A binder at this site on UDP-N-acetylbacillosamine N-acetyltransferase from Fusobacterium perfoetens faces a mixed chemical problem. The surface is mostly loops, where acidic and basic side chains lie among hydrophobic ones and exposed backbone. Covering the greasy parts means also displacing water from polar groups, which then need new partners.

Target sequence: MDHDCVIADYTHISIGAHVAGTVNIGECTWIGAGAIVCNNLSICAECMIGAGALVLRNIIDSGTYIGVPAKLKE

Starting antibody Fv: VH: EVKLVESGGGLVKLGGSLKLSCAASGFTFSEHSMSWVRQTPEKRLELVAAINADGSKTYYPDTVKGLFTISRDNAKNTLYLQMSRLKSEDTALYYCTRGFSRSNPLSILAYWGQGTSVTVSS VL: DIVLTQSTSSLSASLGDRVTITCRASQDINGVLSWYQQRPDGTVKLLIYYADDLKSGVPSRFSGSGSGTDYSLTITNLEQEDIATYFCQQISSSGSSTFGGGTKLEIK

A model of the two together, with the target as the first chain:
Amino acid sequence: MDHDCVIADYTHISIGAHVAGTVNIGECTWIGAGAIVCNNLSICAECMIGAGALVLRNIIDSGTYIGVPAKLKE
Amino acid sequence: EVKLVESGGGLVKLGGSLKLSCAASGFTFSEHSMSWVRQTPEKRLELVAAINADGSKTYYPDTVKGLFTISRDNAKNTLYLQMSRLKSEDTALYYCTRGFSRSNPLSILAYWGQGTSVTVSS
Amino acid sequence: DIVLTQSTSSLSASLGDRVTITCRASQDINGVLSWYQQRPDGTVKLLIYYADDLKSGVPSRFSGSGSGTDYSLTITNLEQEDIATYFCQQISSSGSSTFGGGTKLEIK
């Protein structure tokens, strides 16, 4: 996890996850093992970011996001 | 099937008040953010109010802040919009919309109702 | 406020055509760009969210692309039912949301 990040309460950042600089992570959000969150992004509360997922965009709707690039699992 | 049915629109005089309702069915209402979007006679779309799933957070653009109030009754599966001190620019078709998210009021608008018309006249 | 500009307000095309509708943001919106279809009867449907994610149940002839400030919606194999007005919408990390002015698609 890089500098200038804001990590809210009850979050989990799993082993091997990489959170780049200037990232905001909402409360109760889980960053899965080996996931990558690119810089200058916001992830809202109550998200599950799947193992190995690549977050390239802001996430504004709570839910489960998987894949490369990460997409909402409807 | 997700269904959103707006009601309560009509003709109202300048400075008047009106309360819109949206009856929701086909999904767990209490798990989703809800919004009101209006379409002006010029066909422009504007988000005018949003509320998260439990009603603890709301959003209003500056154009209606202090004038419109969004609320929800999760026991009745109903969304409301209270409009006050209505102006001619509030004349529009008002859509009820459902988001994906539960925690944030601003959300991607996955489902839309058919709209209820509000006309503000002198 | 973030302004979304759909530079083409009206577009004519033939059945079976490929059409592209553009949406430009006044600043970077980090991919939170949705596309909506409003049919002539006023019904509105979500087509695309997060710039290029297809909403379930939407035909695959619709696709989205873009990043930063420049986004587009592409319709291939244009059908009669695609006569509609198409709107883009952004949701910013600063907590605001705006719509583009719309692009009306007609069959010539």

All structures and binding effects here are computed, not measured, and may be mistaken. H: and L: mark the antibody's heavy and light chains, and unprefixed residues belong to the target. Numbering is sequential along each chain. Each variant is compared with the baseline, the best design so far.

## Variant 1: L:S56H

L:Ser56 in CDR-L2 hydrogen-bonds to Glu74. Following L:S56H, the target is predicted to be bound about as well as by the baseline, which stays. Histidine only grazes Glu74, suggesting that the serine's bond adds little, as is common where water competes.

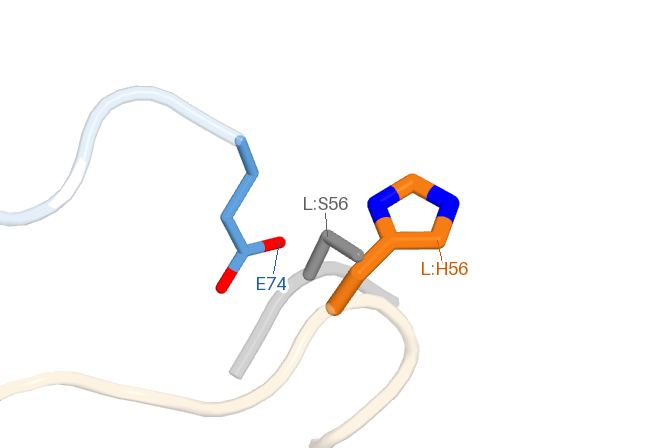
L:S56H beside Glu74, with the old side chain gray, the new one orange and target residues blue. Here and below, any dashes link polar atoms that lie close in one sampled model; a bond that most other predictions lack is treated as absent in the text.

## Variant 2: L:A51L

L:Ala51 in CDR-L2 lightly brushes Arg57. Applied to this binder, L:A51L is predicted to be detrimental, and it is dropped. The modelled complex is too uncertain to read contacts from. Leucine may simply be too bulky for this turn of the loop.

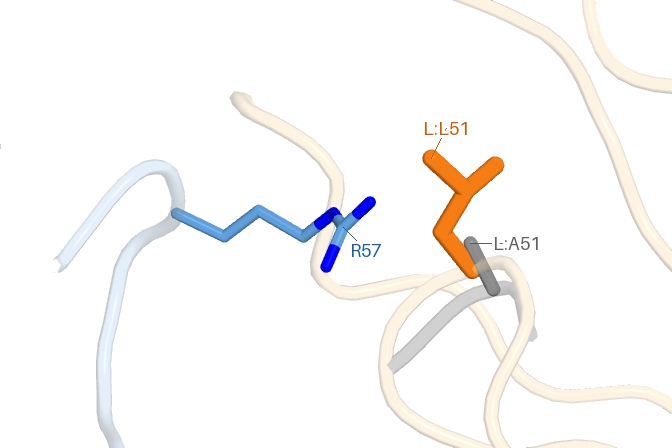
L:A51L near Arg57.

## Variant 3: L:Y49F

The framework residue L:Tyr49 rests against Leu72 and Glu74 and hydrogen-bonds to the latter. The binder bearing L:Y49F is expected to perform like the baseline, which is retained. Phenylalanine lacks the hydroxyl and makes only faint contact with both residues, so this bond also appears dispensable.

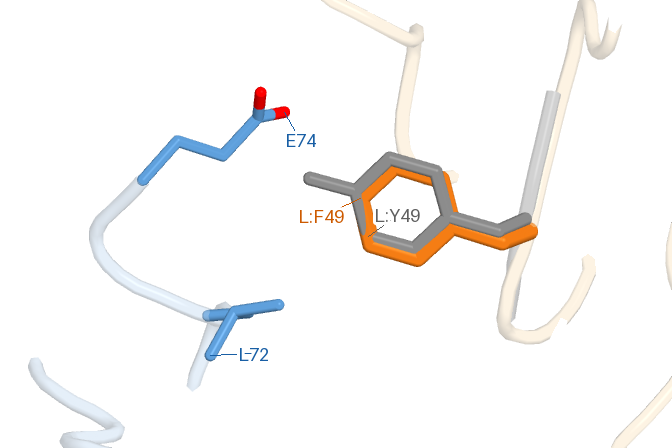
L:Y49F with Leu72 and Glu74.

## Variant 4: H:R102P+H:S103Y+H:L106F

In CDR-H3, H:Arg102 skims Glu46, H:Ser103 hydrogen-bonds to Ser62, and H:Leu106 skims Ile60 and Asp61. With H:R102P+H:S103Y+H:L106F installed, the design is predicted to be an equivalent binder, and the baseline stands.

Tyrosine gives up Ser62 to hydrogen-bond with Glu27 and lean on Ala45. Proline and phenylalanine make marginal contact, and L:Ser56 loses its bond to Glu74. Gains and losses may cancel.

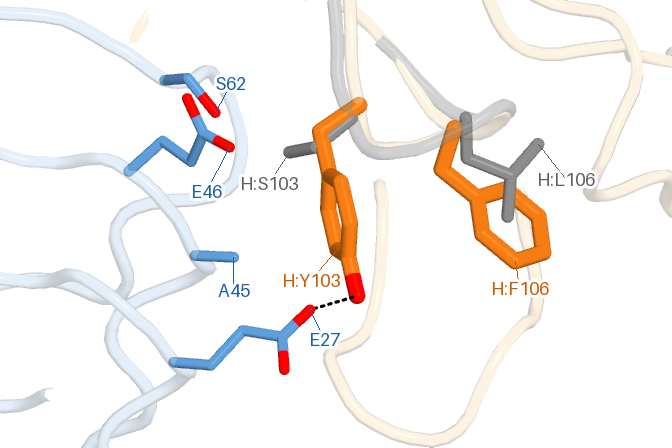
H:S103Y and H:L106F with Glu27, Ala45, Glu46 and Ser62.

## Variant 5: L:D52W

L:Asp52 in CDR-L2 forms a salt bridge with Arg57. The L:D52W mutant is predicted to bind far more avidly than the baseline, and replaces it.

Tryptophan lies against Arg57 and Pro69, while L:Asp53 loses its salt bridge to Lys71. An indole can cover both a proline ring and arginine's flat guanidinium and aliphatic stem. That burial probably outweighs the lost ion pairs, which pay heavily for shedding water.

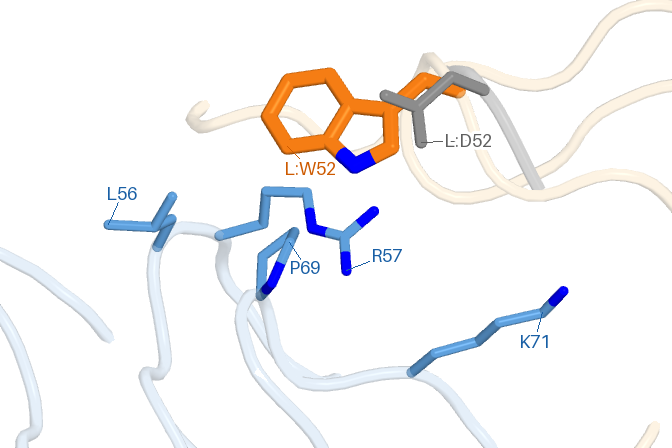
L:D52W among Leu56, Arg57, Pro69 and Lys71.

## Variant 6: H:S107A+L:N30D+L:Y49F

H:Ser107 hydrogen-bonds to Asp61, and L:Tyr49 contacts Leu72 and Glu74. L:Asn30 in CDR-L1 sits against Leu41 and Asn58, sharing a backbone hydrogen bond with Asn58. Following H:S107A+L:N30D+L:Y49F, predicted binding is far worse, and the set is discarded.

No reliable arrangement of the complex emerges. L:Y49F was neutral on the earlier baseline, so suspicion leans toward the lost serine hydroxyl or the new charge beside Leu41, but neither is tested alone.

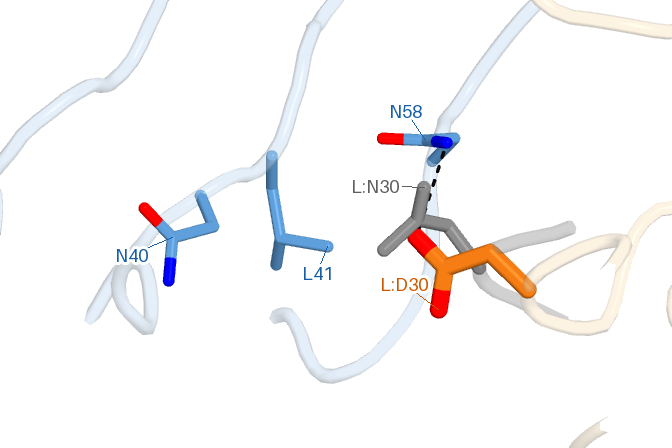
L:N30D near Asn40, Leu41 and Asn58.

## Variant 7: H:S101G

H:Ser101 in CDR-H3 presses against Asp61 and bonds to it through the backbone. Applied to this binder, H:S101G is predicted to be beneficial, and it joins the baseline.

Glycine keeps the backbone bond while its neighbours shift. H:Phe100 reaches Glu74, and H:Arg102 gains a salt bridge to Glu46 and a backbone bond to Ser62, although H:Ser103 lets go of Ser62. Removing the side chain probably lets the loop settle into a better fit.

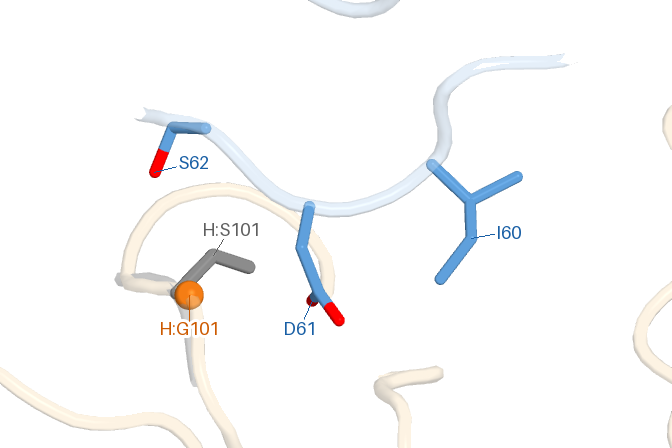
H:S101G with Ile60, Asp61 and Ser62.

## Variant 8: H:L106Y+H:S107G+H:I108T

H:Leu106 lies at the fringe of Ile60 and Asp61, and H:Ser107 hydrogen-bonds to Asp61. H:Ile108 touches Ile60 and makes a backbone bond to Asp61. The binder bearing H:L106Y+H:S107G+H:I108T is predicted to outperform the baseline, and all three substitutions are carried forward.

Threonine keeps the backbone bond and adds its hydroxyl to Asp61, while tyrosine and glycine make little contact. L:Tyr50 gains a bond to Asp61 and H:Ser103 a backbone bond to Ser62, but H:Gly101 loses its bond to Asp61. A better arrangement of donors around the carboxylate may be responsible, though the credit belongs to the set.

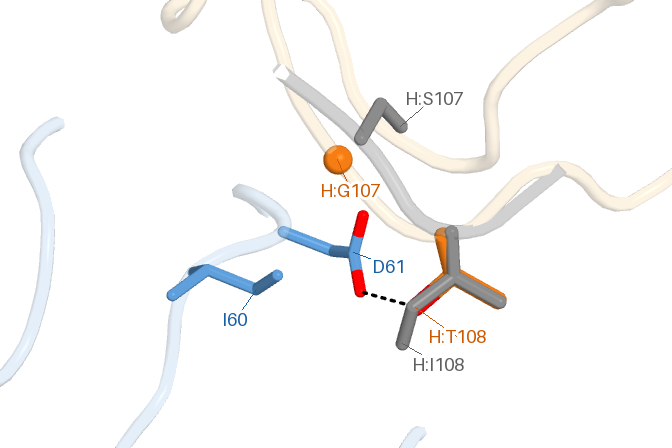
H:I108T and H:S107G beside Ile60 and Asp61.

## Variant 9: H:F100W+H:Y106E+L:S92V

H:Phe100 lies across Asp61, Leu72 and Glu74, while H:Tyr106 and, in CDR-L3, L:Ser92 just reach Ile60. With H:F100W+H:Y106E+L:S92V installed, the design is predicted to be a far inferior binder and is set aside.

Tryptophan keeps the same partners, glutamate stays marginal, and valine has no lasting contact. H:Arg102 moves against Glu46, and L:Asn30 leaves Leu41. These small shifts do not explain the loss; crowding by the indole or added negative charge near Asp61 might.

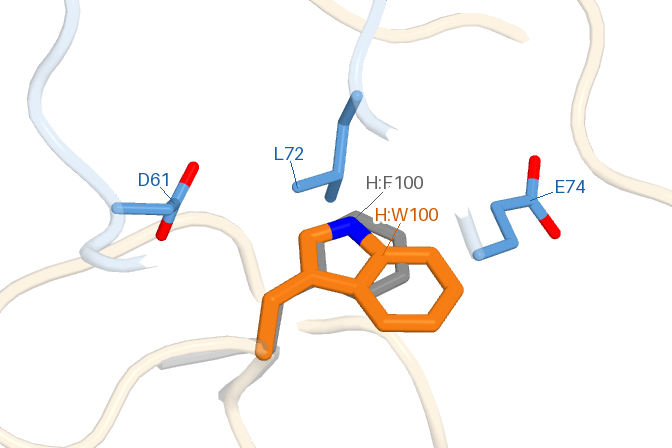
H:F100W with Asp61, Leu72 and Glu74.

## Variant 10: H:R102Q

H:Arg102 has a salt bridge to Glu46 and a backbone bond to Ser62. The H:R102Q mutant is expected to bind much as the baseline does, so arginine stays. Glutamine keeps only the backbone bond, implying that the salt bridge contributes little.

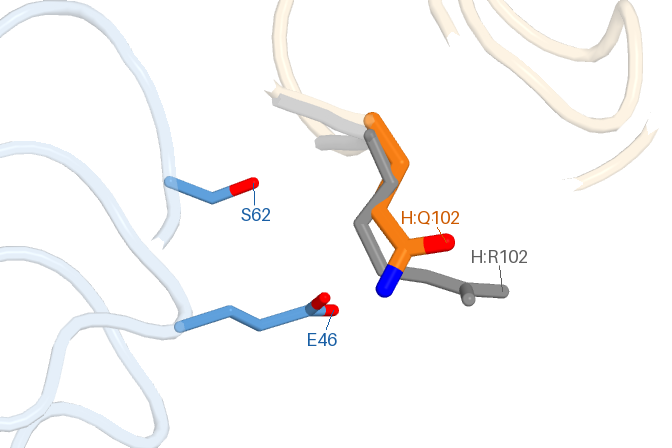
H:R102Q near Glu46 and Ser62.

## Variant 11: L:Y49W

L:Tyr49 still rests on Leu72 and Glu74, with its hydroxyl bonded to Glu74. Following L:Y49W, the target is predicted to be bound far worse, and tyrosine is kept.

Tryptophan touches both residues but loses the hydrogen bond. Phenylalanine lost that bond earlier without evident cost, so the likelier problem is accommodating the larger ring.

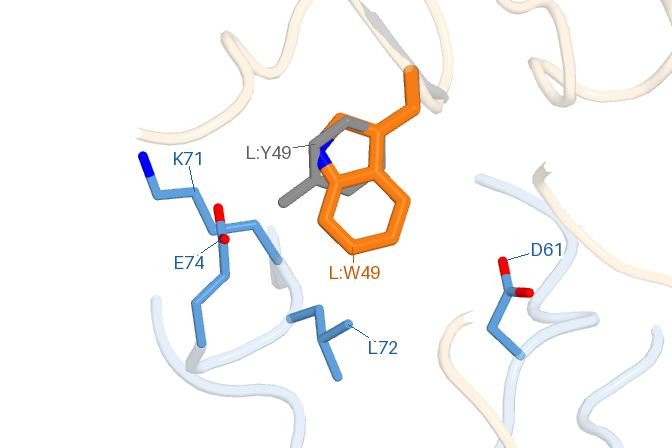
L:Y49W among Asp61, Lys71, Leu72 and Glu74.

## Variant 12: L:Y50V

L:Tyr50 in CDR-L2 nestles among Arg57, Ile59, Ile60 and Tyr65. It hydrogen-bonds to Asp61, Tyr65 and the backbone of Ile60 and Asp61, and its own backbone bonds to Arg57. Applied to this binder, L:Y50V is predicted to be severely detrimental and is rejected.

Valine retains only the Arg57 contacts, and L:Asn30 loses its packing against Asn58. A short, nonpolar side chain presumably can neither fill this space nor satisfy its polar groups.

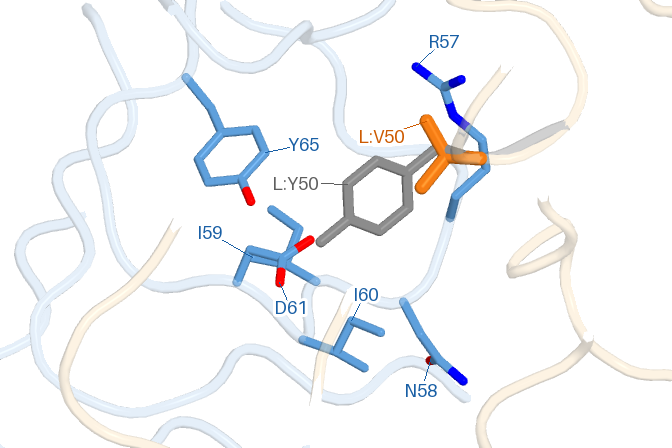
L:Y50V with Arg57, Asn58, Ile59, Ile60, Asp61 and Tyr65.

## Variant 13: H:S103T+L:V32Q+L:D53S

H:Ser103 now touches and hydrogen-bonds to Glu46, with a backbone bond to Ser62. L:Val32 in CDR-L1 covers Asn58 and Ile60, and L:Asp53 now pairs with Arg57 while touching Lys71. The binder bearing H:S103T+L:V32Q+L:D53S is predicted to underperform the baseline by a wide margin and is dropped.

Threonine preserves its predecessor's contacts and adds a bond to Ser62. Glutamine bonds to Asn58 but abandons Ile60, and serine forfeits the salt bridge. L:Asn30 loses Leu41 and its backbone bond, and L:Tyr50 its packing against Arg57. New links from L:Leu54 to Lys71 and L:Lys55 to Glu74 apparently cannot offset this disruption.

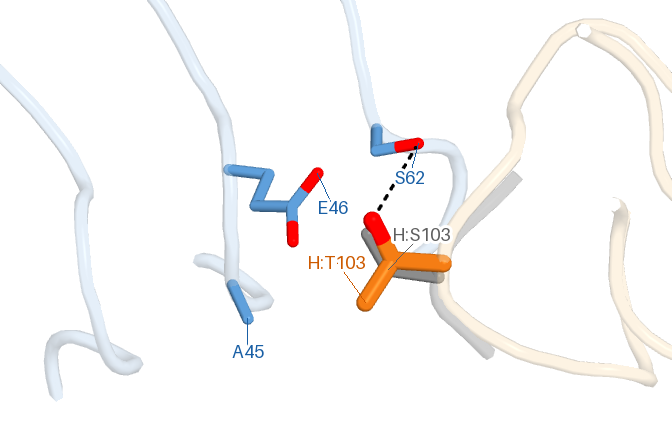
H:S103T with Ala45, Glu46 and Ser62.

## Variant 14: H:S103R+H:Y106L+L:W52D

H:Ser103 engages Glu46 and Ser62, H:Tyr106 grazes Ile60, and L:Trp52 covers Arg57 and Pro69. With H:S103R+H:Y106L+L:W52D installed, the design is predicted to be a much inferior binder, leaving the baseline unchanged.

Arginine forms salt bridges with Glu27 and Glu46 and touches Ala45, but loses Ser62. Leucine remains peripheral, and L:Asn30 slips off Leu41. L:Asp52 again pairs with Arg57, and L:Asp53 with Lys71. Given variant 5, losing the tryptophan is the likeliest cause, despite the added ion pairs.

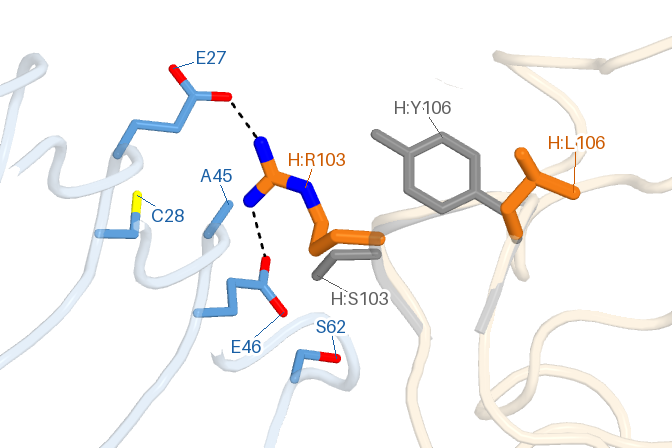
H:S103R and H:Y106L with Glu27, Cys28, Ala45, Glu46 and Ser62.

## Variant 15: H:R102Y+L:N30Q+L:D53N

H:Arg102 bonds to Glu46 and Ser62, L:Asn30 meets Leu41 and Asn58, and L:Asp53 contacts Arg57 and Lys71. The H:R102Y+L:N30Q+L:D53N mutant is predicted to bind far less avidly and is not kept.

Tyrosine lies against Glu46 and Ser62, hydrogen-bonding with both. Glutamine holds Asn58 but loses Leu41, and asparagine cannot form the Arg57 salt bridge. Position H:102 has tolerated other residues, so the light-chain substitutions seem the likelier causes.

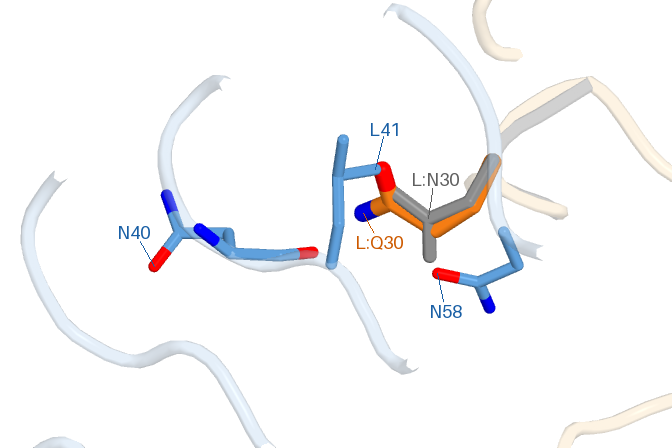
L:N30Q near Asn40, Leu41 and Asn58.

## Variant 16: L:Y50R

L:Tyr50 spans Arg57, Ile59, Ile60, Asp61 and Tyr65. Following L:Y50R, predicted binding is far worse than the baseline's, and tyrosine remains.

Arginine touches Arg57 and Tyr65 and bonds to the backbone of Arg57, Asn58 and Ala70, but brings its positive charge close to that of Arg57. It loses Ile59, Ile60 and Asp61, while L:Asn30 packs less well and L:Trp52 leaves Pro69. As with valine, losing tyrosine's fit probably matters most, here compounded by repulsion.

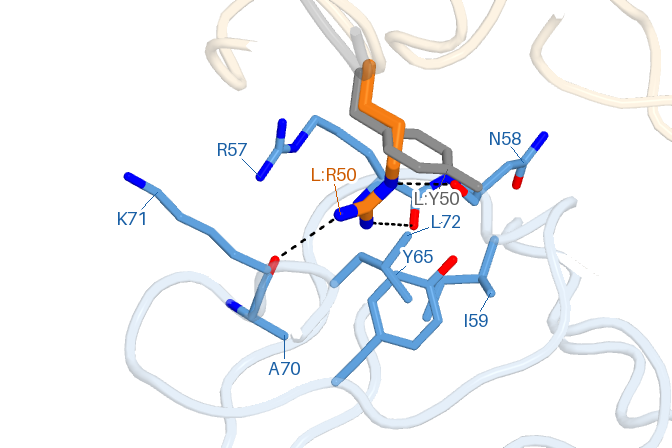
L:Y50R among Arg57, Asn58, Ile59, Tyr65, Ala70, Lys71 and Leu72.

## What the predictions favor

The best design carries H:S101G+H:L106Y+H:S107G+H:I108T+L:D52W. It is predicted to bind far better than the starting antibody, with a confidently modelled interface.

Final sequence: VH: EVKLVESGGGLVKLGGSLKLSCAASGFTFSEHSMSWVRQTPEKRLELVAAINADGSKTYYPDTVKGLFTISRDNAKNTLYLQMSRLKSEDTALYYCTRGFGRSNPYGTLAYWGQGTSVTVSS VL: DIVLTQSTSSLSASLGDRVTITCRASQDINGVLSWYQQRPDGTVKLLIYYAWDLKSGVPSRFSGSGSGTDYSLTITNLEQEDIATYFCQQISSSGSSTFGGGTKLEIK

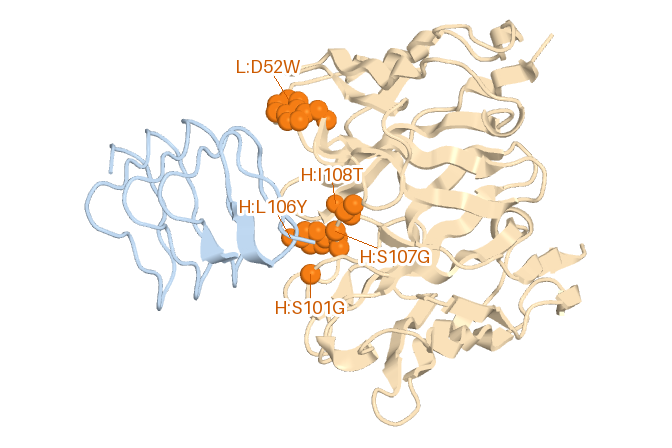
The final complex, with the target pale blue, the binder pale orange and side chains that differ from the start shown as orange spheres.

The predictions favor an aromatic core in the light chain. L:50 wants tyrosine, whose ring meets Ile59, Ile60 and Tyr65 while its hydroxyl finds polar partners. L:52 wants tryptophan over Arg57 and Pro69, and L:49 accepts tyrosine or phenylalanine beside Leu72.

In CDR-H3, they favor glycine at H:101 and the combination of H:Tyr106, H:Gly107 and H:Thr108, with threonine donating hydrogen bonds to Asp61. H:Phe100, L:Asn30, L:Val32 and L:Asp53 are prudent to keep, although each was changed only alongside other residues.

H:102 and L:56 appear more forgiving, and salt bridges are no guarantee of better predicted binding. The things to avoid are extra bulk at L:49 and L:51, a small or positively charged side chain at L:50, and trading the tryptophan's broad contact at L:52 for an ion pair.